Minibinder variants against an HPt domain

A histidine is the signature residue of this site, and histidine gives the target its name: a histidine-containing phosphotransfer (HPt) domain protein from Lachnospiraceae. Every structure and outcome here reflects a computed view of the interface, with nothing measured at the bench.

Target sequence: MSELLDKCKAYGADVTGAMERFMDDEELYEMCLEQFADDPGFAGLEKAVGEKQYKEAFEHAHALKGVAGNLGLTPLFEAVCELVEPLRAEDYSNIDAEYARIEEERERLNKLIGR

Starting binder, 72 residues: MTRRERMRLRFILVALRLARNIRAVDSSGNRDARDDYLRDGYENLYDFLIDVMYRNGFLDDEEREFFRRLAR

The binder began with two helices against the target. On the first, Phe11 and Val14 covered a hydrophobic patch of target Phe22, Met23, Leu28, Met31 and Cys32, while Arg10 paired with target Asp25 and Glu27. On the second, Phe48 sat among target Cys32, Gln35, Phe36 and Val67, and Gly41, Asn44 and Leu45 met the helix carrying the target's histidine, His62. This was the first working design.

The binder bearing M7F, N44Y and L45A was predicted to stick about as well as the working design. Phe7 spread over target Glu27, Leu28 and Met31, and Tyr44 hydrogen bonded to target His62, but the short Ala45 no longer reached target Arg21 and Phe22. Gains and losses may have cancelled, and the mutations were not kept.

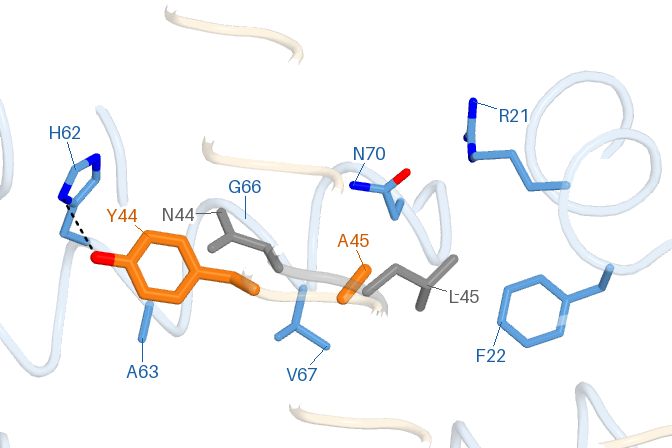
N44Y and L45A near target Arg21, Phe22, His62 and Asn70, with old side chains gray, new ones orange and target residues blue. Dashes in these pictures mark polar contacts in a single prediction; only those that persist from model to model count as bonds in the text.

With M7S, L45H and N56Y, predicted binding went down sharply. Tyr56 hydrogen bonded to target Asp39 where asparagine had bonded to Gln35, but the binder shifted and its Gly41 lost a backbone hydrogen bond to target Asn70. Of the leucine's target partners, His45 kept only Arg21, suggesting that a polar ring suited the surface by Phe22 poorly.

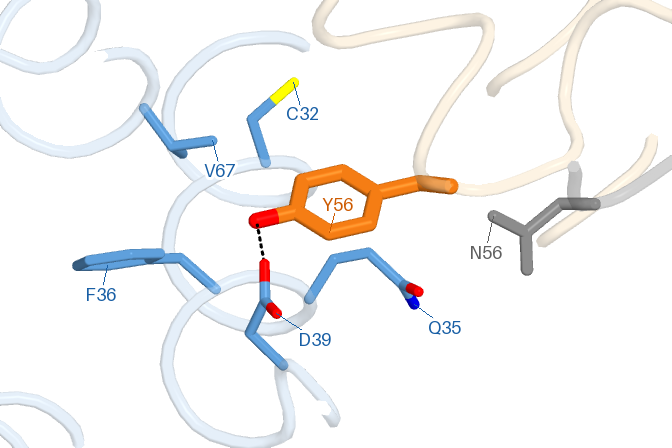
N56Y near target Gln35 and Asp39, with the old binder laid onto the new pose.

M7L, V52F and R55K — predicted call: worse. Position 7 moved from target Leu28 to Glu27 and Met31. Phe52 also reached target Met31, while binder Asn56 lost it, and Lys55 only grazed the target. Contacts were mostly exchanged and did not clearly explain the decline.

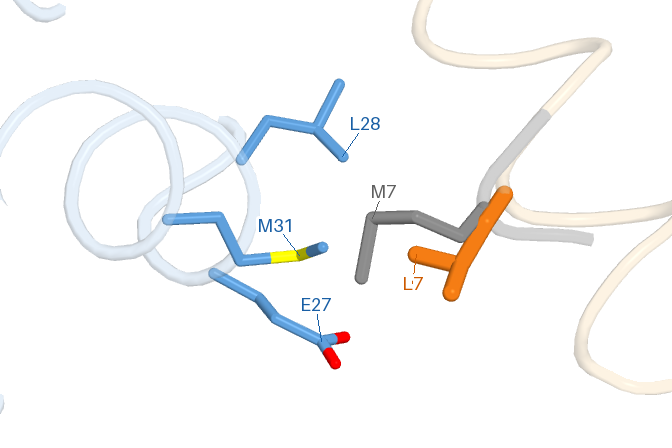
M7L beside target Glu27, Leu28 and Met31.

The variant carrying N44Q, L45S, L49V and R55K was expected to hold less well than the working design. Ser45 hydrogen bonded to the backbone of target Gly66 but gave up Arg21 and Phe22. Binder Gly41 lost its bond to target Asn70, and binder Arg10 its salt bridge to Glu27. The new polar contacts apparently did not repay those losses.

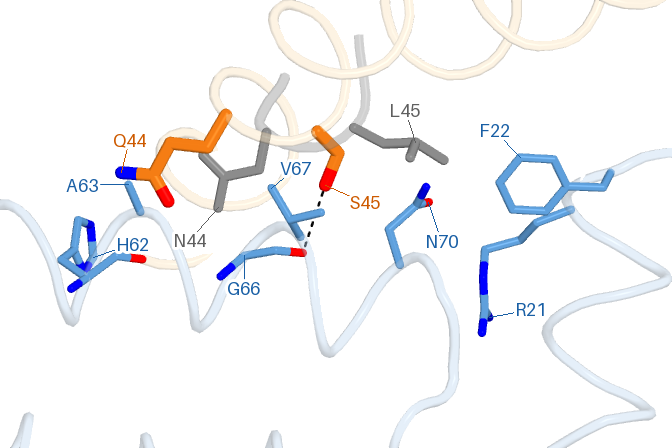
N44Q and L45S near target Phe22, Ala63, Gly66 and Asn70.

Modelled binding fell steeply with R10L, F48L and R55E. Uncharged Leu10 could not form salt bridges with target Asp25 and Glu27, and Leu48 fell short of target Phe36 and Val67. The binder's unchanged Phe11 also came off its patch. Charge pairing and hydrophobic packing suffered together, so no single mutation could be blamed.

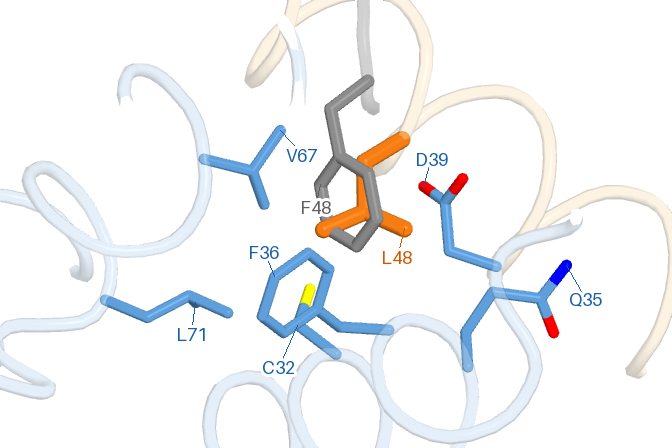
F48L among target Cys32, Gln35, Phe36 and Val67.

F11Y, R17A and L45K — computed call: far worse. The binder could not be placed reliably, leaving no new contacts to read. A hydroxyl added by target Leu28, Met31 and Cys32, and a charge added by target Phe22, plausibly cost too much to bury, since polar groups need partners to replace the water they shed.

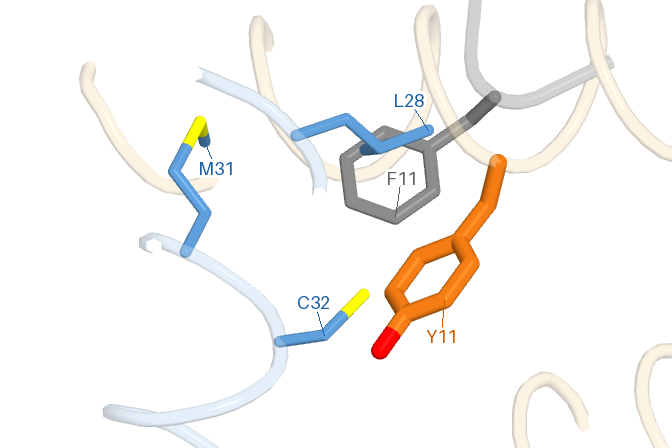
F11Y with target Leu28, Met31 and Cys32.

The binder bearing L13A, R17D and L38T was predicted to stick better than the working design. Asp17 lost the arginine's hydrogen bond to the backbone of target Glu20 and, like Ala13, only brushed target Met23. Position 38 had no lasting contact before or after. Elsewhere, binder Asp40 met target His62 and binder Asn44 met target Ala63. The benefit may have been indirect, as the mutated residues' own contacts did not explain it. This variant became the working design.

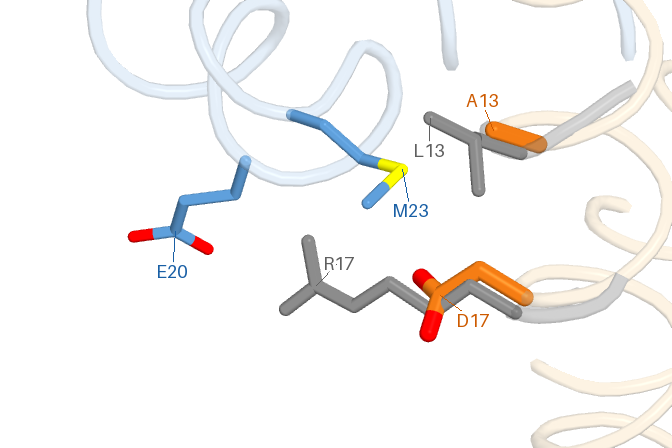
R17D and L13A beside target Glu20 and Met23.

With M7L, N30S, Y37A and N44S, computed binding went down. Ala37 lost the tyrosine's packing against target Lys65, and Ser44 kept target Gly66 but not Ala63. Position 7 traded target Glu27 for Met31, while the binder's loop residue 30 stayed out of contact. Thinner coverage of the target's His62 helix was a possible cause.

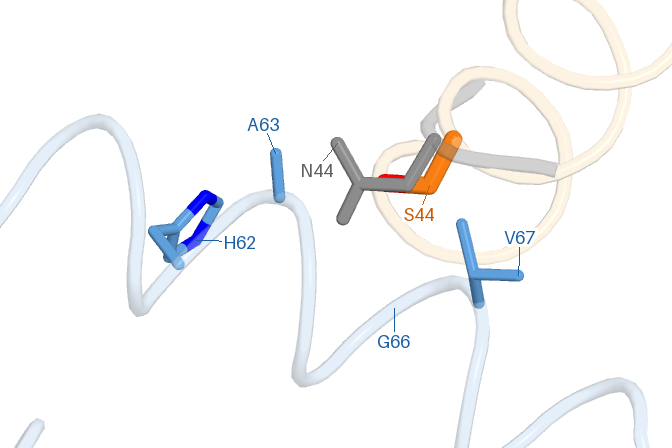
N44S facing target His62, Ala63, Gly66 and Val67.

A13P, V25I, N44S and R55D — predicted call: much worse. Pro13 touched target Met23 and Asp55 kept a hydrogen bond to target Gln35, but Ser44 left target Ala63 and binder Phe11 lost its whole patch. Proline cannot donate a backbone hydrogen bond, so it may have distorted the helix that presents Phe11.

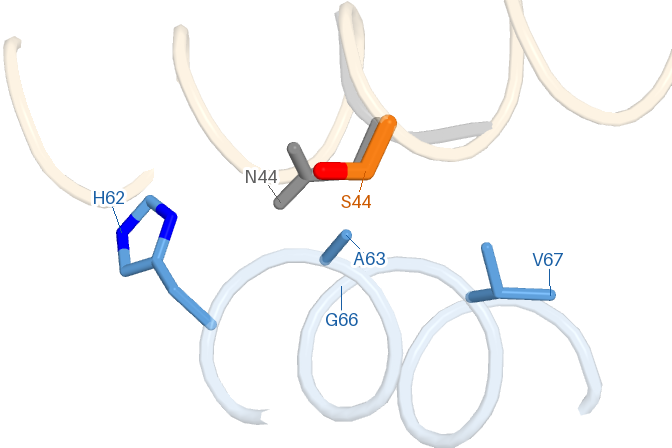
N44S near target Ala63 and Gly66.

The variant with R4A, Y37G and N44S was modelled as holding about as well as the working design. Position 4 had no steady contact to lose. Gly37 gave up target Lys65, but this time Ser44 retained both target Ala63 and Gly66, and binder Asp40 gained a hydrogen bond to target His62, perhaps in compensation. The working design stayed as it was.

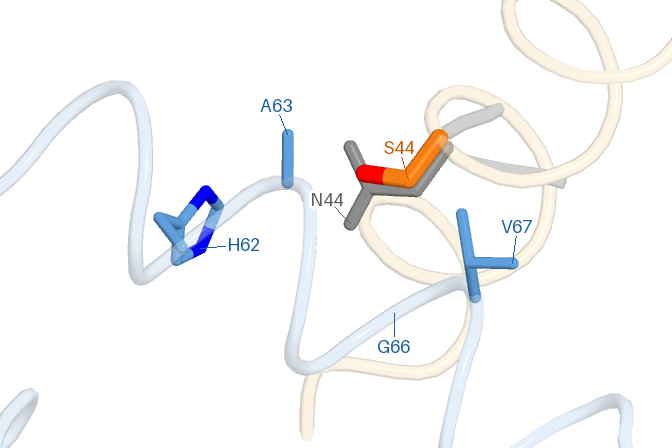
N44S alongside target His62, Ala63 and Gly66.

Predicted binding dropped a long way with F11M, Y42F, N44R and V52L. Met11 lost target Cys32 and Arg44 lost target Ala63, whereas Phe42 and Leu52 kept their predecessors' partners. A flexible methionine probably filled the patch less well than a flat ring, and arginine may have been unwelcome near target Lys65.

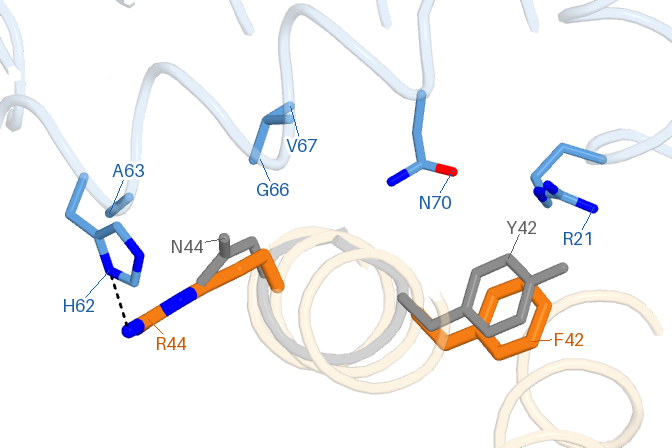
N44R and Y42F near target Arg21, Ala63 and Gly66.

Y37N, D40N, N44G and F48Y — modelled call: far worse. The first three mutations removed contacts with target Lys65, His62, Ala63 and Gly66. Tyr48 hydrogen bonded to the backbone of target Cys32 and Phe36, but both it and binder Arg55 lost target Gln35. The added bonds seemingly could not offset so much lost packing.

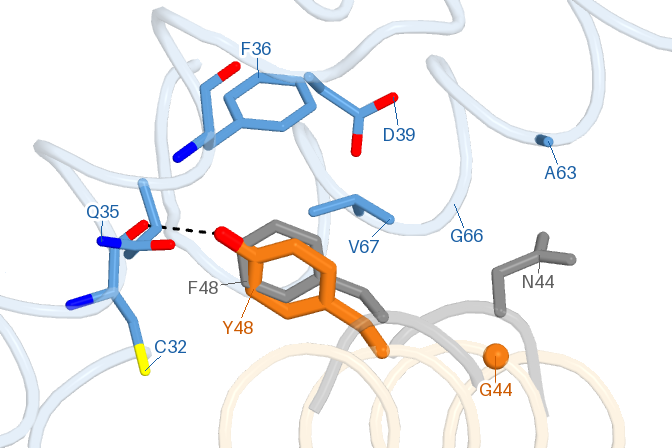
F48Y and N44G with target Cys32, Phe36, Ala63 and Gly66.

The binder bearing F11L, G41K, F48M and R55E was predicted to stick far less well than the working design, and no trustworthy placement emerged. Both phenylalanine rings that had flanked target Cys32 were gone. Lysine may also have crowded the spot where Gly41 had brought the binder's backbone up to target Asn70.

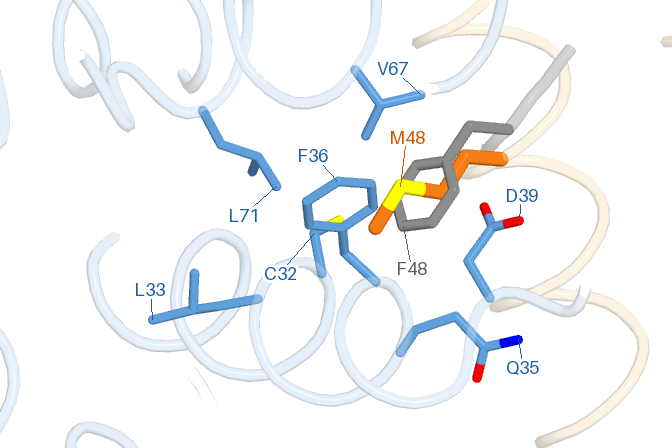
F48M among target Cys32, Gln35, Phe36 and Val67.

With V14T, L45H and F48M, expected binding went down heavily. The binder's position was again too uncertain for contacts to be assigned. Val14 and Leu45 had both rested on target Phe22, so making them polar while removing the ring at 48 likely undermined the hydrophobic centre of the interface.

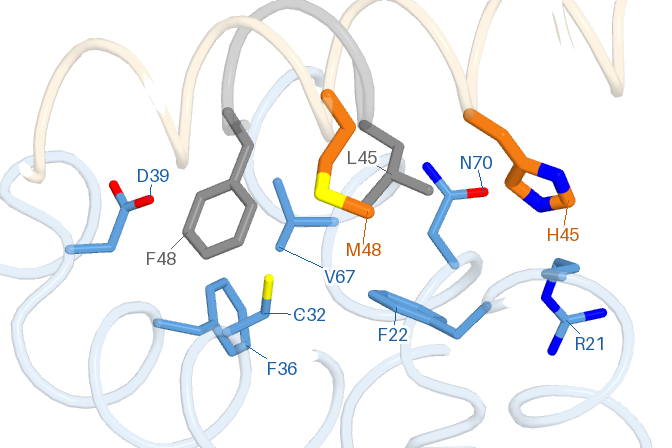
F48M and L45H near target Arg21, Phe22, Phe36 and Val67.

M7L, Y37D, N44S and D47H — predicted call: better. Asp37 replaced packing against target Lys65 with a salt bridge, and binder Asp40 hydrogen bonded to target His62. Ser44 kept target Ala63 and Gly66, Leu7 moved to target Met31, and His47 made no steady contact. M7L and N44S had already appeared in a losing variant, and the His62 bond in a neutral one, which made the salt bridge an attractive explanation, though it was never isolated. All four mutations entered the working design.

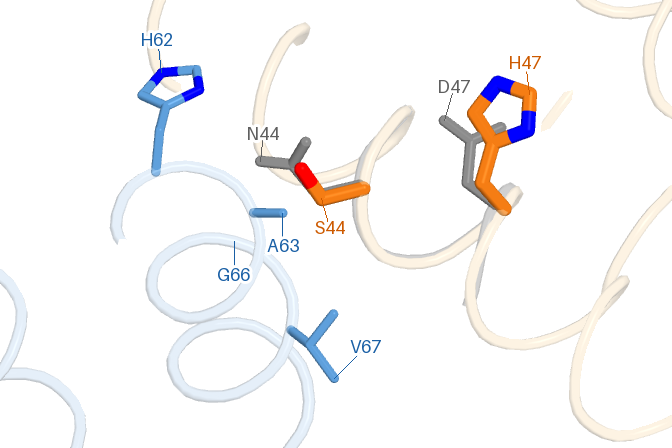
N44S and D47H with target His62, Ala63, Gly66 and Val67.

Computed binding fell sharply with R3F, G41N and F48Y. Phe3 lost the arginine's salt bridge to target Glu27. Asn41 kept the backbone bond to target Asn70, but binder Asp37 and Asp40 lost their bonds to target Lys65 and His62. Tyr48 again bonded to the target backbone while leaving Gln35, and here Asp39 too. Accommodating its hydroxyl, or a side chain at 41, may have nudged the second helix.

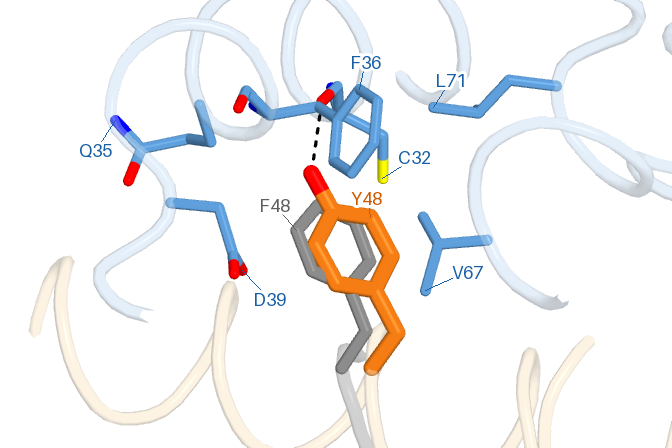
F48Y among target Cys32, Gln35, Phe36 and Asp39.

The variant carrying L7A, R10Y, F11Y and V14T was expected to hold less well than the working design. Ala7 no longer reached target Met31, Tyr11 lost target Cys32, and Thr14 lost target Met23. The salt bridges from binder positions 3 and 10 also disappeared. The first helix appeared to have loosened on both the acidic and the hydrophobic surfaces, and the mutations were dropped.

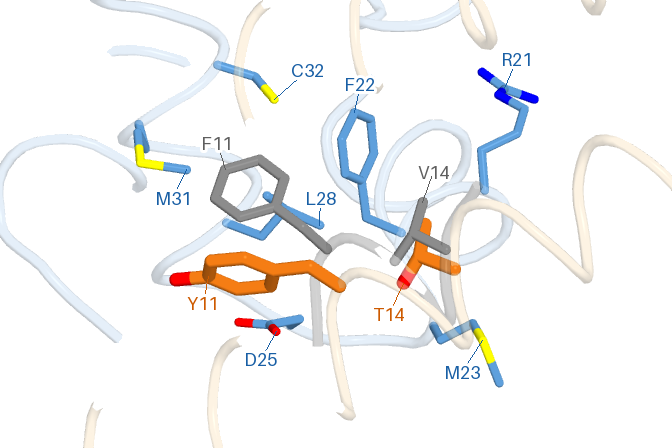
V14T and F11Y near target Phe22, Met23, Leu28 and Cys32.

The best design overall combined L13A, R17D and L38T with M7L, Y37D, N44S and D47H. It was predicted to bind better than the start, and its interface was modelled with confidence.

Final sequence: MTRRERLRLRFIAVALDLARNIRAVDSSGNRDARDDDTRDGYESLYHFLIDVMYRNGFLDDEEREFFRRLAR

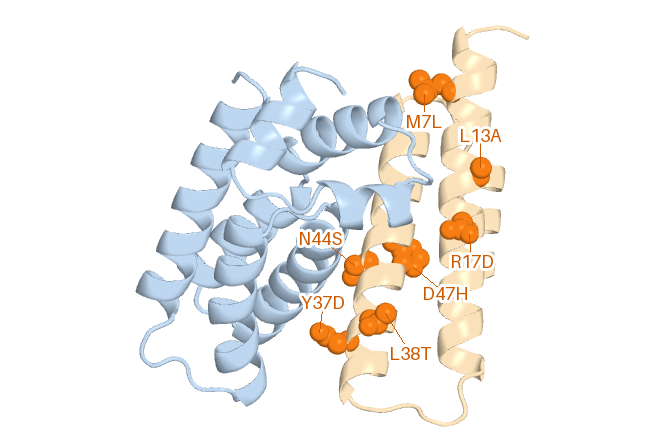
The final complex, with the target pale blue, the binder pale orange and side chains that differ from the start as orange spheres.

The predictions favored a hydrophobic centre built on two binder rings: Phe11 against target Leu28, Met31 and Cys32, and Phe48 among target Cys32, Gln35, Phe36, Asp39 and Val67. Every variant that replaced either fared worse, although always alongside other mutations. Aliphatic side chains completed the centre, with Val14 and Leu45 on target Phe22 and Val52 on target Gln35. Along the target's His62 helix, the best design used Gly41 to bond with target Asn70 and a small Ser44 over target Ala63 and Gly66, though one variant tolerated Tyr44 together with Ala45.

At the rim, the predictions favored complementary polar partners: binder Arg3 and Arg10 for the target's acidic Asp25 and Glu27 patch, Asp37 for target Lys65, Asp40 for target His62 and Arg55 for target Gln35. They argued against shrinking or hydroxylating the two rings, placing polar side chains at binder positions 14 and 45, enlarging 41 or 52, removing the arginines at 3 and 10, and putting proline in the first helix.